Mutating a minibinder against an Lrp/AsnC family transcriptional regulator

The starting design is an 83-residue helical minibinder that lays its second and third helices against an Lrp/AsnC family transcriptional regulator from Halobacteriales. Every structure and outcome here is a computed view of the interface, and none comes from a laboratory measurement.

Target sequence, possibly one domain of the protein: MSSAELDAVDRGILHLLQEDARNLTPVDIARRLPVSEGTVRNRIERLEDDGVIRGYVPTLDYEAAGFPLKVAFTCTAPVSRQAALAESVLDTHRVVNVQELVSSRGNVRVVGVATDLNELMELAEDLIDAGLVIEEQTLMRHEYTQPFNHFGEEAATQN

Starting design: DEEKKEEKELEKQFEELEEKLKEFKEAISSGGSDDDSEKLRLKLINFVALTLAKMARAAKKNPKFAKLYKKFKKKAKKLVKLL

This is the structural model for those sequences.
């Protein structure tokens, strides 16, 4: 659905789900927003149907999961093959995320994980063999994340 | 010819790798913190991986250098294991 705009309740729901989608129930959310549980359930369903919420997945600490090398590759693909290459490299063993970027250079970003130097080198070789030019390779250390908090201030101020 | 120019470029890239390895060993010997040592190790791993990936691209463009690339790759892995 194209240009449906989010209202303050939708934005409050999205903020709260970004904090804890696994344990907050619609009842819990309704205690914190000026709407009923039924309204929360309907809004969540609509947000999912409209594709604003694409899904629910855990975030992982890959080092704790046995993959201490998390790497981002900024790559260049020929513009005519950008989408096809992005899709094909996602099938590569060890690749966990691929992004198309708008750029004349560095138009595909690939994130992968590896257990050691050998796997990291194999991953880089796989990308080159697929036809990507690696412009930059960056090992990632610690990640810090915060929910988008703009929604809650507006709702709280008015109510 | 073209082959000799490409071979010299590959050798230059390997020499840069060896220089980086020396810098890493000197930094470790200077007694930096455990966190500083890990950062240096990750920088070396990243440099080795990127350098060899670029050498692989060069060898892909000229298949005659595929054997030379594999030789350098083995040598580089051996040097990193000393760390």

On the binder's helix 2, V48, A49 and L52 meet L117, L120 and M121 of a target helix, and R57 lies against I128 and V133. The binder's N46 hydrogen-bonds to Q137 in a target strand, L42 rests on L139 and R141, and D35 forms a salt bridge with R141, which is also close to the binder's like-charged K39. From helix 3, Y69 and K73 engage the target's E125, K77 hydrogen-bonds to N118, and V80 touches L117.

Each candidate mutates the binder that is the running best, beginning with this design, and is compared with it.

What does V48→G + R57→E do in helix 2?

Prediction: The modelled interface is about as good as before, and the starting design remains the running best. Glycine gives up valine's contact with the target's L117. Glutamate keeps arginine's contacts with I128 and V133 and adds a hydrogen bond to the backbone of I134. A loss and a gain may cancel, or both may matter little.

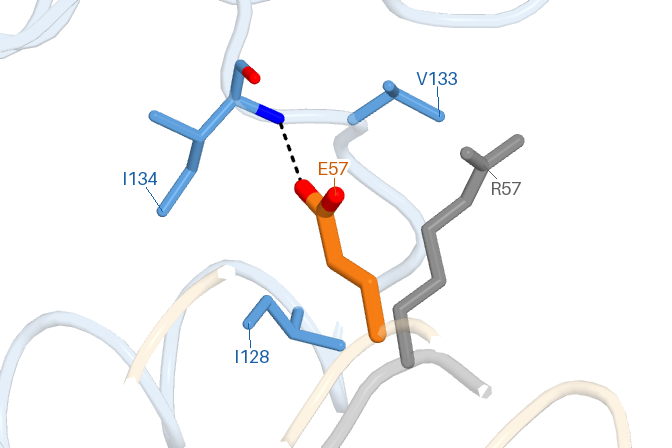
R57→E beside the target's I128, V133 and I134, with the old side chain gray, the new one orange and target residues blue. The close-ups each come from a single predicted structure, whose polar contacts are dashed; only those that persist from model to model count as bonds in the text.

How does L52→F, in the same helix, fare?

Prediction: Predicted affinity rises sharply, and this becomes the running best. Leucine touches only the target's M121, whereas phenylalanine reaches both M121 and E125, probably covering the helix surface better with its broad ring. Elsewhere, the binder's A76 gains contact with M121 and V80 shifts from L117 to D116. The binder's R57 leaves I128 and K77 loses its hydrogen bond to N118, evidently affordable costs.

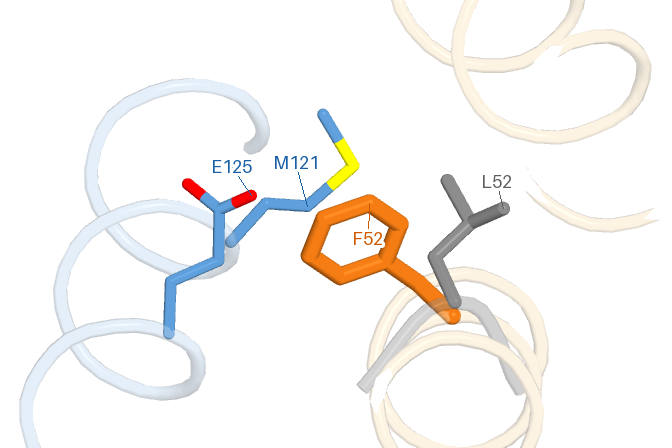
L52→F with the target's M121 and E125.

With F52 in place, what comes of A49→K + A56→S?

Prediction: The pair is predicted to weaken binding greatly. In the running best, A49 sits against the target's L120 and A56 grazes I128, but the candidate has no reliable placement on the target. A long, charged lysine seems ill suited to a snug nonpolar spot, though the serine may contribute too.

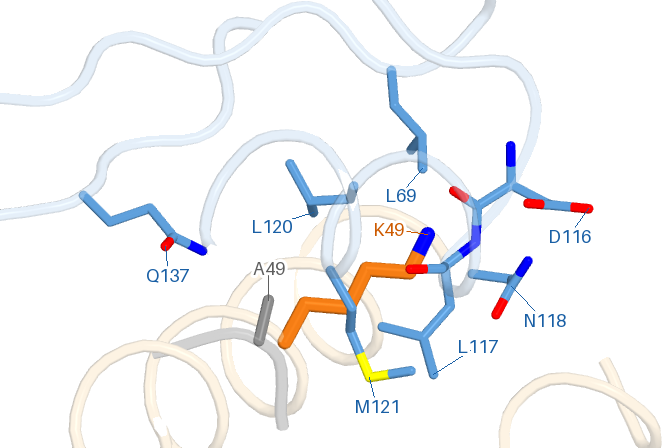
A49→K, with the variant laid onto the earlier design's pose, among the target's L69, D116, L117, N118, L120, M121 and Q137.

What about A49→Y + A53→G?

Prediction: The modelled interface deteriorates badly, leaving the binder's position uncertain. Tyrosine may be too bulky for alanine's place against the target's L120. Glycine removes a methyl group that lightly brushes A124, I128 and I134, and it may also loosen helix 2. The two effects cannot be separated.

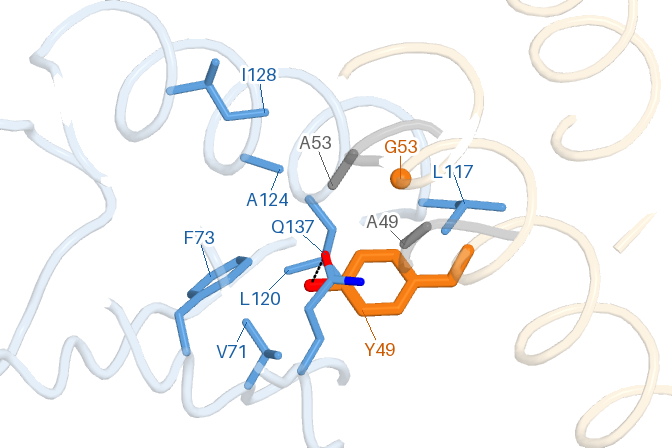
A49→Y + A53→G among the target's V71, F73, L117, L120, A124, I128 and Q137.

What happens with A49→E alone?

Prediction: Predicted affinity falls steeply, and no dependable binding arrangement emerges. This time position 49 alone is responsible. Since the lysine, tyrosine and glutamate candidates all fare poorly, the likeliest reading is that the space beside the target's L120 suits a small nonpolar side chain.

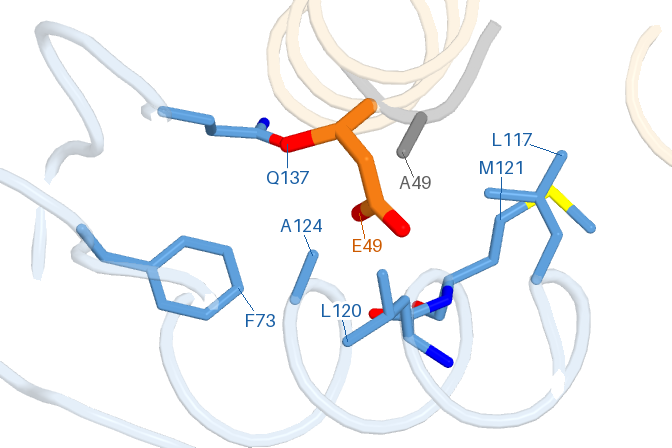
A49→E among the target's F73, L117, L120, M121, A124 and Q137.

How does the interface respond to I45→Y in helix 2?

Prediction: It deteriorates greatly in the model. Isoleucine nestles against the target's L69 and L139, while tyrosine keeps L69 but trades L139 for L117. The binder's F52 loses E125, A76 loses M121 and V80 loses D116. New contacts from the binder's K60 to the D129 backbone, Y69 to E125 and K73 to M121 do not compensate. The larger ring probably nudges the binder out of its better fit.

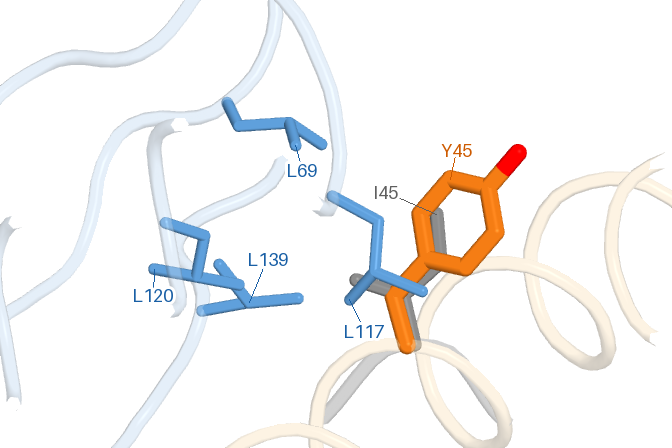
I45→Y with the target's L69, L117, L120 and L139.

What is the effect of V48→M + F52→T?

Prediction: A large drop in predicted affinity follows, and the binder cannot be placed with confidence. Threonine is probably too short to replace the ring lying across the target's M121 and E125, and methionine puts a longer chain where valine meets L117. Either could be responsible.

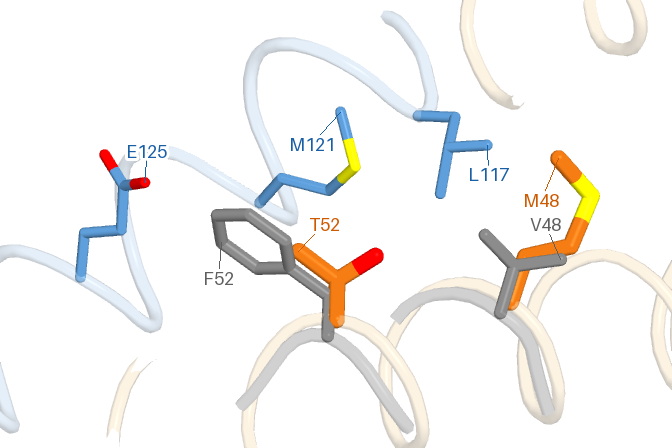
V48→M + F52→T with the target's L117, M121 and E125.

Where does A53→G + K73→R, spanning helices 2 and 3, lead?

Prediction: Binding is predicted to weaken severely, with no trustworthy structure for the complex. Arginine keeps the charge of the lysine that pairs with the target's E125, but its broader tip may fit differently. Glycine again removes alanine's light contact with A124, I128 and I134. Both candidates with G53 do badly, which casts suspicion on it, but neither tests it alone.

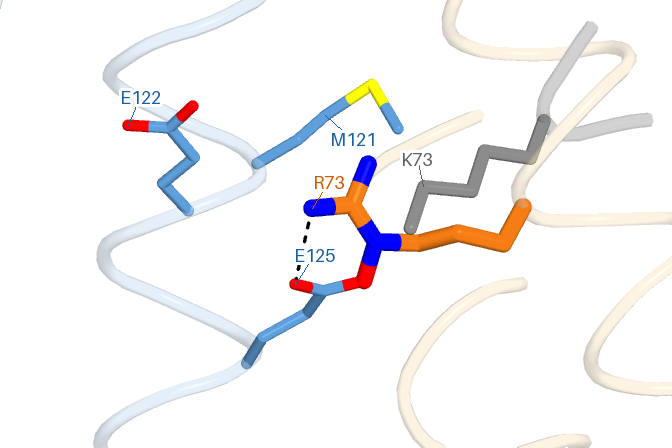
K73→R near the target's M121, E122 and E125.

And V48→E by itself?

Prediction: The modelled interface suffers heavily, and the binder finds no settled position. Valine offers the target's L117 a compact hydrophobic partner. Glutamate is longer and charged, so it may both crowd the site and be costly to shield from water.

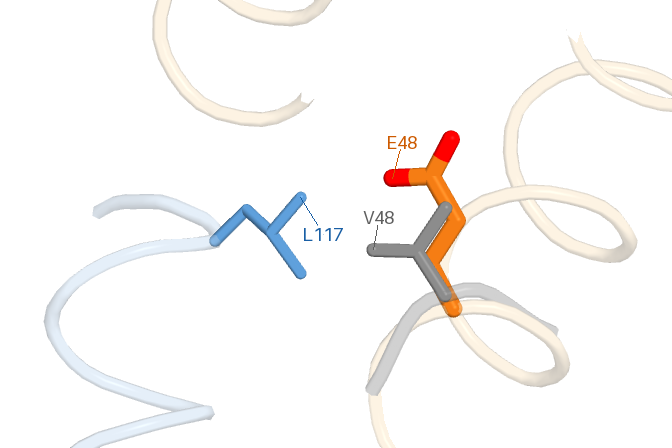
V48→E beside the target's L117.

What does K60→N, further along helix 2, bring?

Prediction: Predicted affinity falls a long way. Lysine hydrogen-bonds to the backbone of the target's I128, while asparagine only skims that residue. The shorter side chain apparently cannot reach the backbone, and it also lacks the positive charge that would suit the end of this acidic target helix.

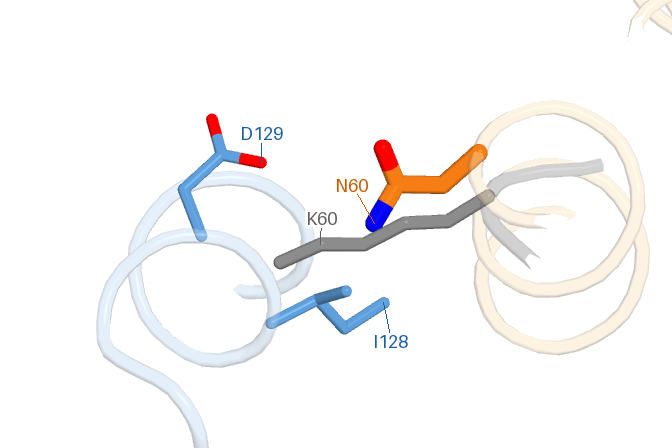
K60→N near the target's I128 and D129.

How does N46→H + K60→E turn out?

Prediction: These mutations are predicted to weaken binding markedly, and the binder's placement becomes unreliable. N46 hydrogen-bonds to both the side chain and backbone of the target's Q137 and touches L139, an arrangement that a histidine ring may not reproduce. Glutamate cannot donate lysine's hydrogen bond to the I128 backbone. Because replacing K60 alone is already costly, the histidine's share is unknown.

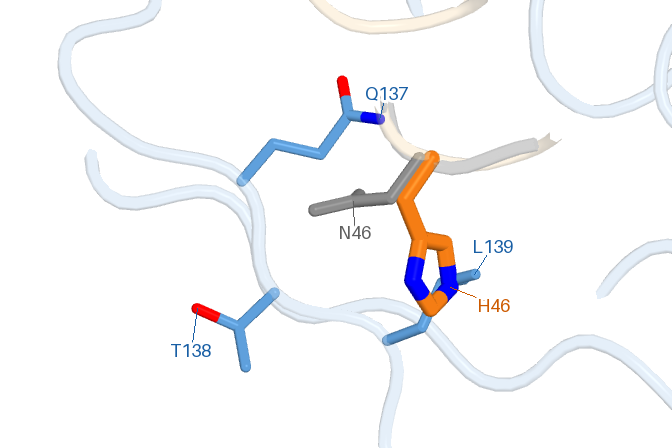
N46→H, with the variant laid onto the earlier design's pose, beside the target's Q137, T138 and L139.

What does V80→N do near the end of helix 3?

Prediction: The modelled interface improves, and the running best now carries F52 and N80. Valine merely rests against the target's D116 and N118. Asparagine keeps those contacts, adds L117, and hydrogen-bonds to D116 and to the backbone of L117 and N118. Backbone groups at the start of a helix lack their usual partners, and a small amide seems well suited to capping them.

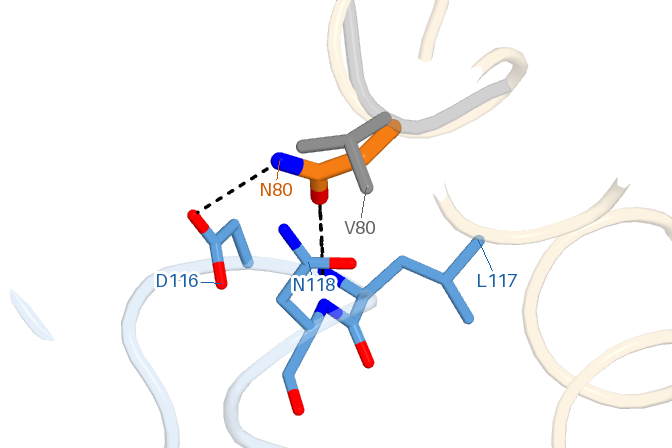
V80→N with the target's D116, L117 and N118.

What follows from N80→Y?

Prediction: Predicted affinity drops sharply. Tyrosine still touches the target's D116, L117 and N118 but makes none of asparagine's hydrogen bonds. Its hydroxyl probably sits too far out to replace the amide, suggesting that contact alone is worth much less here.

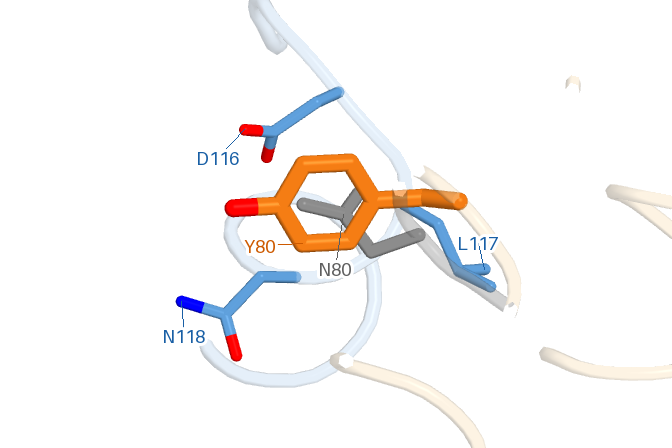
N80→Y with the target's D116, L117 and N118.

How does N80→L compare?

Prediction: Leucine is predicted to weaken binding substantially. It is close to asparagine in size, but its side chain cannot hydrogen-bond, and it touches only the target's L117. The binder's F52 also loses E125, and A76 loses M121. Together with valine and tyrosine, this points to well-placed polar groups as the value of N80.

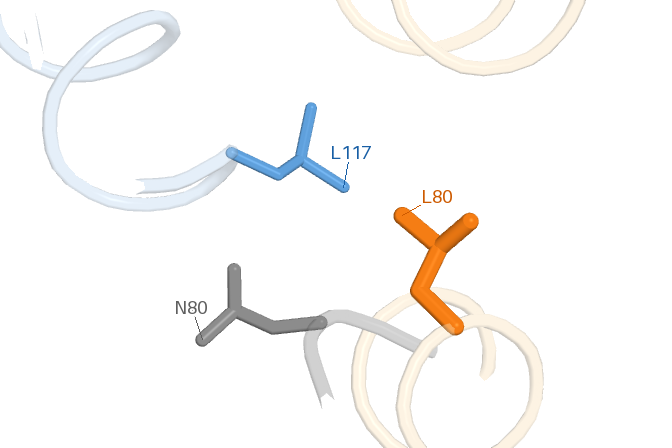
N80→L beside the target's L117, with the old binder laid onto the new pose.

What results from V48→F in helix 2?

Prediction: The modelled interface deteriorates considerably. Phenylalanine keeps valine's contact with the target's L117 and adds M121, so the contacts alone do not explain the loss. Crowding is plausible, since the candidates with methionine, glutamate or phenylalanine here all fare poorly, while the one with glycine holds level.

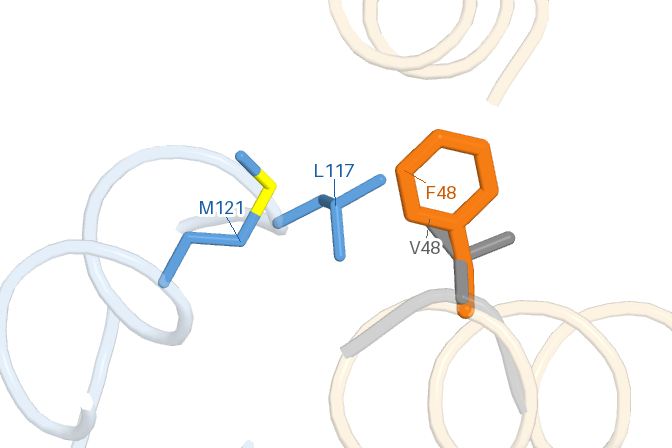
V48→F with the target's L117 and M121.

What happens with L50→F + R57→Q, both in helix 2?

Prediction: The pair is predicted to strengthen binding and joins the running best. Leucine touches only the target's Q137, whereas phenylalanine lies along the strand from I134 through E135 and E136 to Q137. Arginine at this stage touches only V133, while glutamine also meets I128 and I134 and hydrogen-bonds to the I134 backbone. Both plausibly help, but neither is tested alone, and the earlier candidate with E57 makes a similar bond without a net gain.

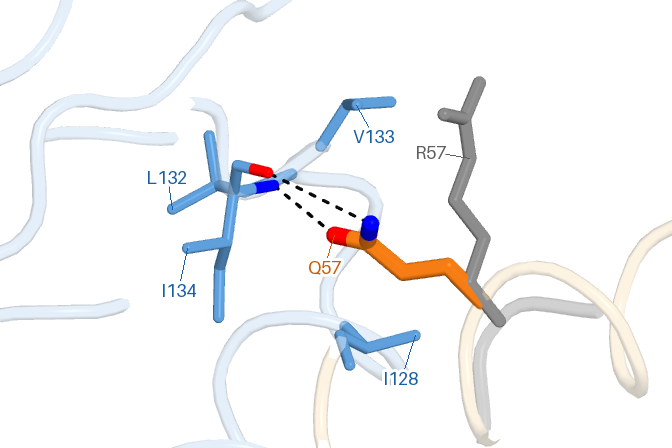
R57→Q with the target's I128, L132, V133 and I134.

The best design overall carries L50→F + L52→F + R57→Q + V80→N. Its interface is modelled with confidence, and its predicted binding is far better than that of the starting design.

Final design: DEEKKEEKELEKQFEELEEKLKEFKEAISSGGSDDDSEKLRLKLINFVAFTFAKMAQAAKKNPKFAKLYKKFKKKAKKLNKLL

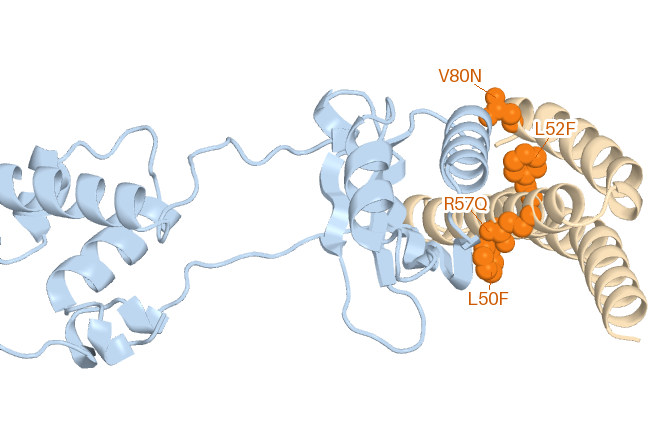
The whole final complex, with the target pale blue, the binder pale orange and the side chains that differ from the start as orange spheres.

What does this target want from a binder?

The predictions favor a close-fitting nonpolar center on helix 2: isoleucine at 45 against the target's L69 and L139, compact valine at 48 against L117, and alanine at 49 against L120. Phenylalanine at 52, across M121 and E125, has the clearest support for added bulk. Phenylalanine at 50 along the target strand is favored in combination with glutamine at 57.

Around that center, they favor polar side chains that reach the target's backbone, above all asparagine at 80 for L117 and N118 and lysine at 60 for I128. The binder's N46 at Q137, Y69 and K73 at E125, and D35 at R141 persist in the best design, though none is tested alone.

The predictions argue against larger or charged residues at 48 and 49, tyrosine at 45, asparagine at 60, and hydrophobic or aromatic replacements for N80. Glycine at 53 and threonine at 52 are suspect on weaker evidence, since they appear only alongside other mutations.